User: The target is a bacterial DUF4241 domain-containing protein.

Target sequence: MNKKIQEKWKEGWLPGYDCITYGNGTITIANTYNVILTETNENKRYWFPLCDTTLEGLEKYDEDIWTECDIFHSAFEYENQKFVFGDGAMGNEGYIASTTLTGDLNWAIFFTFSNPIHKAEVIDHHLICYGDSGVIMIDIDLNNITQIKVTYQNI

Starting minibinder: SPDVIVEANDKGDADLIAQLIKDINDPEEVERLIAEYEEKLEEFGAESDELDILIDVLRERLAELQ

Folding the sequences together gives this model.
Amino acid sequence: MNKKIQEKWKEGWLPGYDCITYGNGTITIANTYNVILTETNENKRYWFPLCDTTLEGLEKYDEDIWTECDIFHSAFEYENQKFVFGDGAMGNEGYIASTTLTGDLNWAIFFTFSNPIHKAEVIDHHLICYGDSGVIMIDIDLNNITQIKVTYQNI
Amino acid sequence: SPDVIVEANDKGDADLIAQLIKDINDPEEVERLIAEYEEKLEEFGAESDELDILIDVLRERLAELQ
Repeated sequence: MNKKIQEKWKEGWLPGYDCITYGNGTITIANTYNVILTETNENKRYWFPLCDTTLEGLEKYDEDIWTECDIFHSAFEYENQKFVFGDGAMGNEGYIASTTLTGDLNWAIFFTFSNPIHKAEVIDHHLICYGDSGVIMIDIDLNNITQIKVTYQNI
Repeated sequence: SPDVIVEANDKGDADLIAQLIKDINDPEEVERLIAEYEEKLEEFGAESDELDILIDVLRERLAELQ
């Protein structure tokens, strides 16, 4: 359990990168690419883990990593945890997190591209969350949360 | 015109990630990351200047560790 991460989470702050922030102090930094296939006009986004670091490692290179999030927006319980989700500081940002029933952070995933996450549900061990009025669907494998798939739901 | 347009995220992460790579001390971890990035570039079917730069930084780090 990392004391600073837990204090920041309870005050409504997350690191403002595409990353997974664990309550123990580990941070998985991800890269994301938006790919547009010009022949079909298909829009795909890839999200993949790059490297693991710590809160101290991240702060070594950036003095101001923290972004304000609305942590009191939406939540539901699942298997002795709470999923909490909402918006970051900018209109294109969103997050989803898992906490204990008492509110301690298990992990949080911040998205610089999702818009606010306004809906989430668990289907067969996958946490499915939605941003941008449902246009952006994010599928998180709860058996391995680094396995994230992004799908654009559009007509 | 390219057949595919690839856009990296905007939030300063390329510079940060390049710095974090310099803190990796296990050459096997660096090799694994190189393989993962190269696999993703192949899967995209496109070139990414940002990923190419990060792979170069990883290869340089690997050389430092060997």

All structures and binding effects here come from computation, not from measurement.

The first trial is L16Y/Y37H, in the binder's first and second helices. The starting design has no reliable placement on the target, so neither old residue has known partners. Does the pair compromise predicted binding?

Model: Yes, it compromises it. The variant also lacks a reliable placement, so no contact explains the decline. The starting design remains the parent sequence, the best so far and the base for further substitutions.

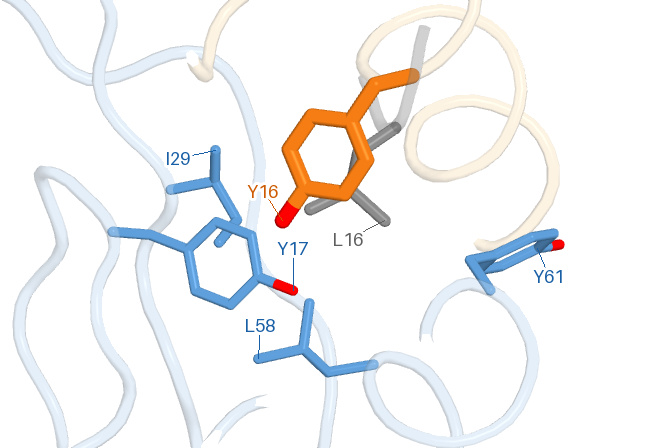
L16Y near the target's Tyr17, Ile29, Leu58 and Tyr61, with the old side chain gray, the new one orange and target residues blue. Each close-up shows one of several predicted models, with close polar atoms joined by dashes; the description keeps to bonds found in a majority of the models.

User: E7V/F44Y/E50R changes the binder's strand and its second and third helices, again at residues without established contacts. What is it likely to do to binding?

Model: Likely nothing. Removing acidic side chains and adding a basic one leaves the docking just as uncertain, and the parent sequence stays.

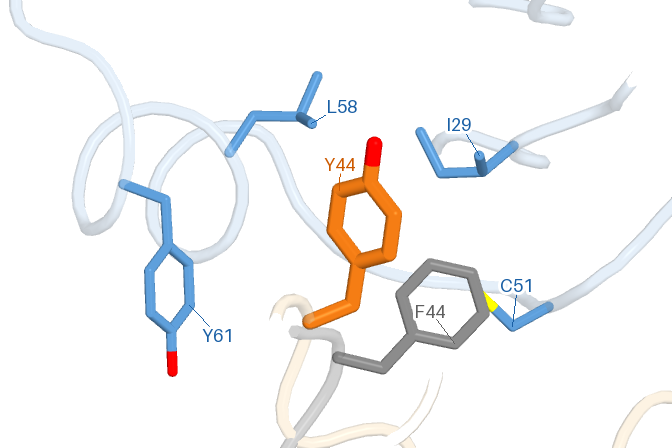
F44Y with the target's Ile29, Cys51, Leu58 and Tyr61, the old binder overlaid on the new pose.

User: E7D/L33M/E43R alters the strand and second helix, where partners are still unknown. Is predicted binding preserved, improved or reduced?

Model: Preserved. The binder's Met33 rests against the target's Tyr33 and its Arg43 forms a salt bridge with the target's Asp62, while Asp7 finds no consistent partner. These plausible contacts bring no overall gain, and the substitutions are not kept.

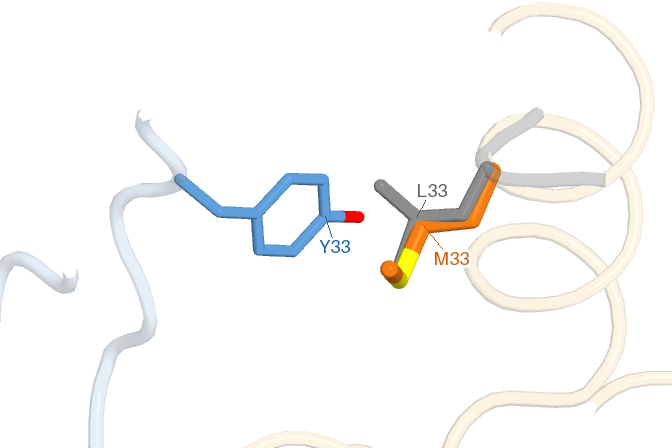
L33M beside the target's Tyr33, the old binder overlaid on the new pose.

User: E7R/I17T/L51Y replaces residues with no defined contacts in the strand and the first and third helices. Is it a predicted upgrade or downgrade?

Model: A downgrade, so it is dropped. Placement remains uncertain. Making the binder's Ile17 and Leu51 more polar might disturb its hydrophobic packing, but no single substitution can be blamed.

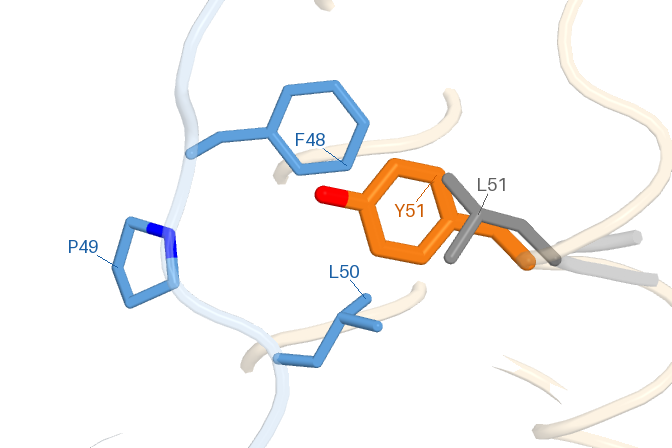
L51Y near the target's Phe48, Pro49 and Leu50, the old binder overlaid on the new pose.

User: E7D/K40G/L54A shortens side chains in the strand and the second and third helices, none with a known partner. Would it be worth keeping?

Model: No, predicted binding declines. There is no trustworthy interface to interpret, though glycine can loosen a helix and alanine offers less hydrophobic surface than leucine.

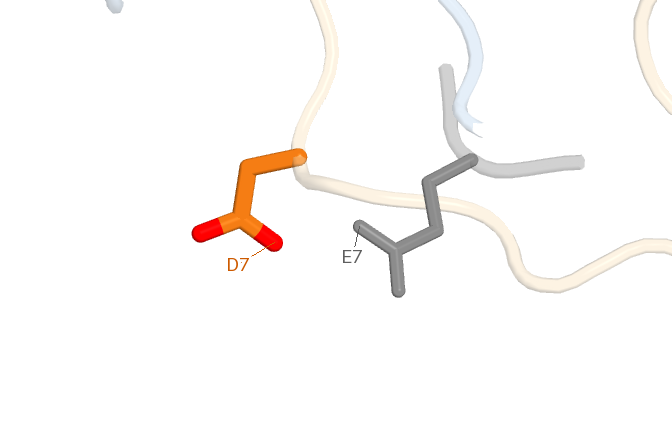
E7D, the old binder overlaid on the new pose, with no target residue close enough to draw.

User: D3F/I5S changes strand residues whose contacts are likewise undefined. Does it compromise predicted binding?

Model: No, it matches the parent sequence, which stays. Adding a ring at one position and a small polar group at the other does not settle where the binder sits.

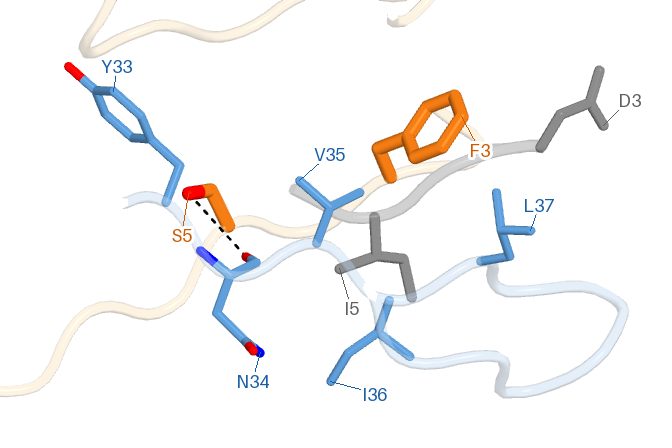
D3F/I5S alongside the target's Tyr33, Asn34, Val35, Ile36 and Leu37, the old binder overlaid on the new pose.

User: Q19N shortens the binder's Gln19, in the first helix and without an established partner. What is it likely to do to binding?

Model: Likely enhance it. The binder now takes a defined position, with Asn19 lying against the target's Tyr61 and hydrogen-bonding to it through the binder's backbone. The shorter amide may let the helix approach that ring more comfortably. This variant becomes the parent sequence.

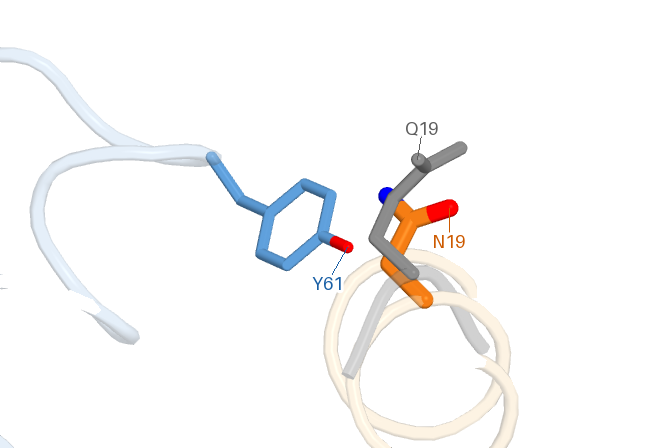
Q19N beside the target's Tyr61.

User: L16A/D23E is also in the first helix. The binder's Leu16 nestles against the target's Tyr17, Leu58 and Tyr61. Its Asp23 forms a salt bridge with the target's Lys60, and both touches and hydrogen-bonds to Tyr61. Is predicted binding preserved, improved or reduced?

Model: Greatly reduced, and the defined placement is lost. Alanine probably cannot fill the hydrophobic patch, while glutamate keeps the charge but may overreach its partners. Either or both could be responsible, and neither is kept.

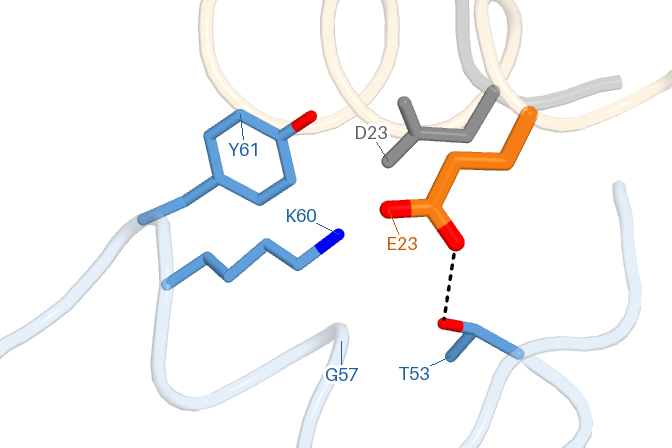
D23E with the target's Thr53, Gly57, Lys60 and Tyr61.

User: F44R replaces the binder's Phe44, which leans from the second helix onto the target's Val35 and Tyr46. Is it a predicted upgrade or downgrade?

Model: A downgrade, with no dependable docking. A long, charged side chain probably suits this largely nonpolar patch poorly, so Phe44 stays.

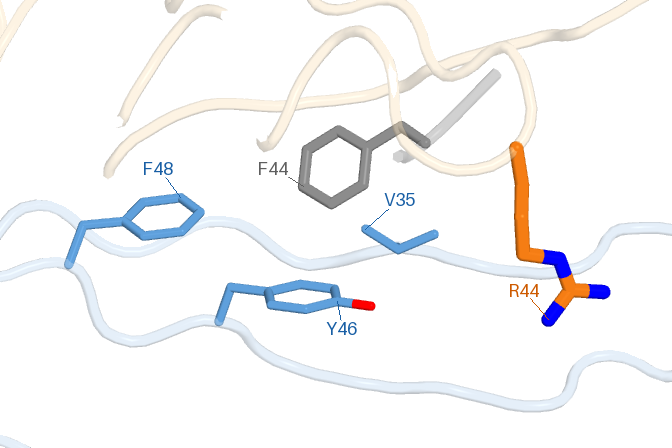
F44R with the target's Val35, Tyr46 and Phe48, the variant overlaid on the earlier design's pose.

User: In N19W/L54Q, the binder's Asn19 is the residue against the target's Tyr61, and its Leu54, in the third helix, only grazes the target's Asn31 and Tyr33. Would the pair be worth keeping?

Model: No, predicted binding declines and the placement becomes uncertain. Tryptophan may be too bulky where a small amide fits, although the polar glutamine could also be at fault.

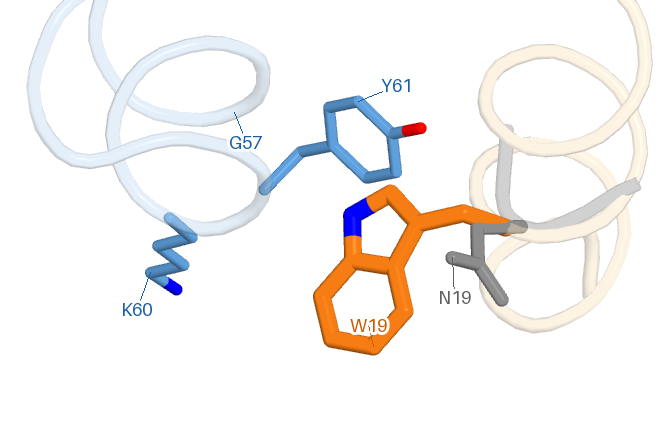
N19W with the target's Gly57, Lys60 and Tyr61.

User: In D3G/K40F, the binder's Asp3 hydrogen-bonds through its strand backbone to the target's Thr38, and its Lys40, in the second helix, touches the target's Phe48. Does the pair compromise predicted binding?

Model: No, it is an improvement and becomes the parent sequence. Gly3 keeps the backbone bonds, which need no side chain. Phe40 reaches the target's Val35 and Tyr46 as well as Phe48. The binder's Ile17 loses the target's Asn31, and its Tyr37 loses the target's Leu50. A ring on this aromatic patch is a plausible reason for the gain, though it is not tested alone.

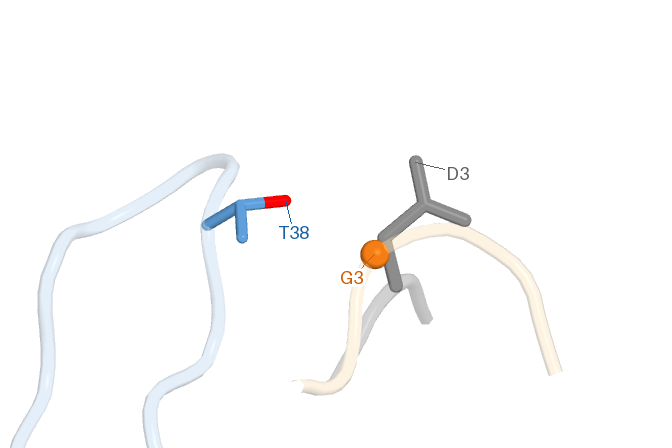
D3G beside the target's Thr38.

User: In L20V/I24F, the binder's Leu20, in the first helix, contacts the target's Ile29, Cys51, Thr53, Leu58 and Tyr61. Its Ile24, in the following loop, touches Cys51. What is the pair likely to do to binding?

Model: Likely enhance it greatly, and both are carried forward. Val20 retains only Ile29 and Thr53, while Phe24 stays on Cys51. The binder's Ile17 and Ile21 now reach the target's Ile29 and Cys51 respectively, and its Asn9 hydrogen-bonds to the target's Asn31. The second helix gives up some contacts, including Phe40's with the target's Val35. The pair may reseat the first helix more snugly, but their contributions cannot be separated.

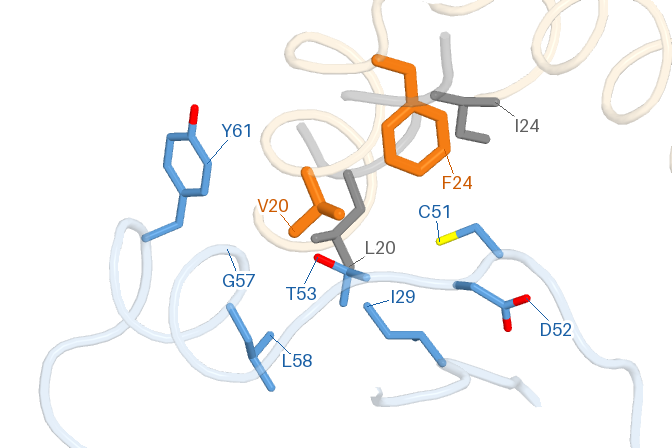
L20V/I24F with the target's Ile29, Cys51, Asp52, Thr53, Gly57, Leu58 and Tyr61.

User: L51Y now comes alone. The binder's Leu51, in the third helix, rests on the target's Tyr33. Is predicted binding preserved, improved or reduced?

Model: Greatly reduced, so Leu51 stays. Tyr51 still touches the target's Tyr33 and even adds a hydrogen bond to it. However, the binder's Asn9, Val20 and Phe40 lose the target's Asn31, Ile29 and Tyr46 respectively. The larger ring probably shifts the binder, costing more than the new bond provides.

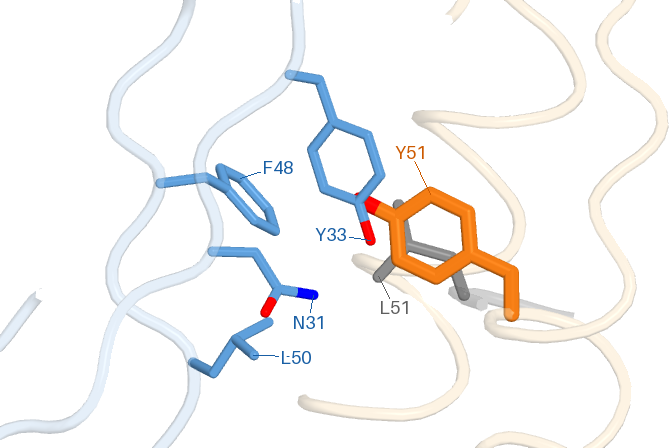
L51Y with the target's Asn31, Tyr33, Phe48 and Leu50.

User: I17V/E36G/F44V spans the first and second helices. The binder's Ile17 contacts the target's Ile29 and Leu50, its Glu36 just brushes the target's Phe48, and its Phe44 covers the target's Val35 and Tyr46. Is this a predicted upgrade or downgrade?

Model: An upgrade, and the new parent sequence. Each smaller residue keeps the same partners. The binder's Lys11 loses its salt bridge to the target's Glu93 and its contact with Thr112, and the binder's Leu16 parts from the target's Tyr61. These contacts do not explain the gain, but they suggest that position 44 can manage with a nonpolar side chain that has no ring.

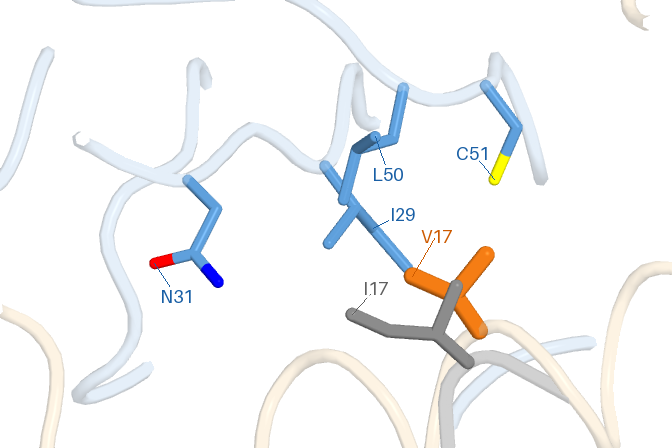
I17V with the target's Ile29, Asn31, Leu50 and Cys51.

User: In A8P/F40Y, the binder's Ala8, in the loop after the strand, lightly touches the target's Thr32, Asn34 and Arg45. Its Phe40 now sits against the target's Tyr33, Tyr46 and Phe48. Would the pair be worth keeping?

Model: No, predicted binding declines sharply. Pro8 meets the target's Tyr33, and Tyr40 keeps its aromatic partners while touching and hydrogen-bonding to the target's Asn31. Meanwhile, the binder's Asn9 loses its bond to Asn31, its Val44 leaves the target's Val35, and its Glu50 stops resting on Tyr33. Proline may distort the loop, or the new hydroxyl may compete for Asn31.

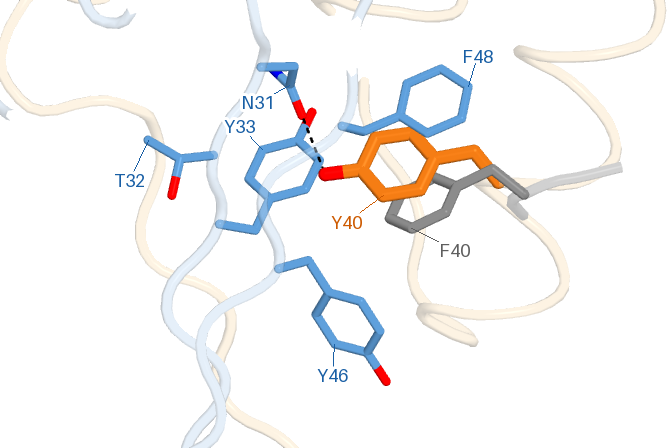
F40Y with the target's Asn31, Thr32, Tyr33, Tyr46 and Phe48.

User: S1H replaces the binder's N-terminal Ser1, which hydrogen-bonds to the target's Glu39. Does it compromise predicted binding?

Model: No, it matches the parent sequence, which is retained. His1 has no lasting contact. The binder's Ala8 settles against the target's Thr32, and its Asn9 loses the bond to the target's Asn31. Neither lost bond appears essential, so the Asn9 bond alone probably does not explain the earlier declines.

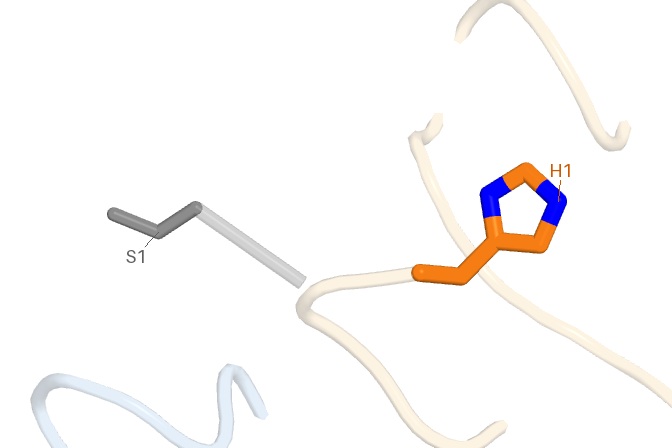
S1H, the old binder overlaid on the new pose, with no target residue close enough to draw.

User: Which design comes out best overall?

Model: The one carrying D3G/I17V/Q19N/L20V/I24F/E36G/K40F/F44V. It is predicted to bind far better than the starting design, through a confidently modelled interface.

Final sequence: SPGVIVEANDKGDADLVANVIKDFNDPEEVERLIAGYEEFLEEVGAESDELDILIDVLRERLAELQ

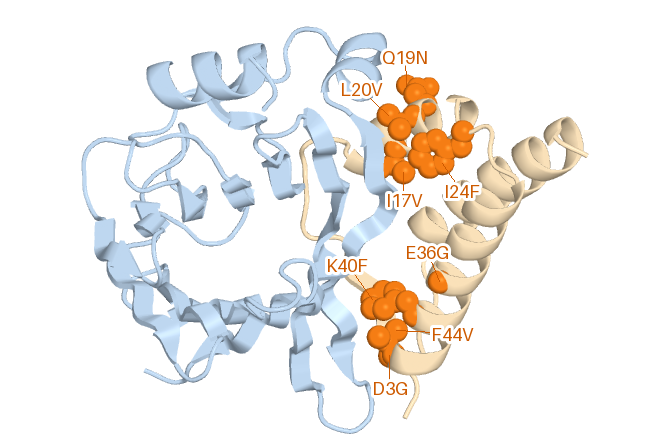
The final complex, with the target pale blue, the binder pale orange and side chains that differ from the start as orange spheres.

User: What does this target want from a binder?

Model: The predictions favor a paired strand flanked by hydrophobic packing. The binder's Val4 and Val6 make backbone hydrogen bonds with the target's Ile36 and Asn34, while its Ile5 lies on the target's Tyr33 and Val35.

Along the first helix, they favor aliphatic side chains: Leu16 against the target's Tyr17 and Leu58, Val17 against Ile29 and Leu50, Val20 against Thr53, and Ile21 against Cys51, joined there by the binder's aromatic Phe24. Short polar residues suit the edge, with the binder's Asn19 and Asp23 at the target's Tyr61, and Asp23 also pairing with Lys60.

The other helices cover the target's aromatic strand surface. The binder's Tyr37 meets the target's Phe48 and Leu50, its Phe40 meets Tyr33, Tyr46 and Phe48, its Val44 meets Val35 and Tyr46, and its Leu51 meets Tyr33. The binder's Glu7, Asn9 and Glu50 supply hydrogen bonds to the target's Asn31.

The predictions most clearly disfavor arginine at binder position 44 and tyrosine at 51. L16A/D23E, N19W/L54Q and A8P/F40Y are also disfavored, though only as pairs. Overall, they favor side chains sized to keep the whole interface seated over ones that add a local hydrogen bond at its expense.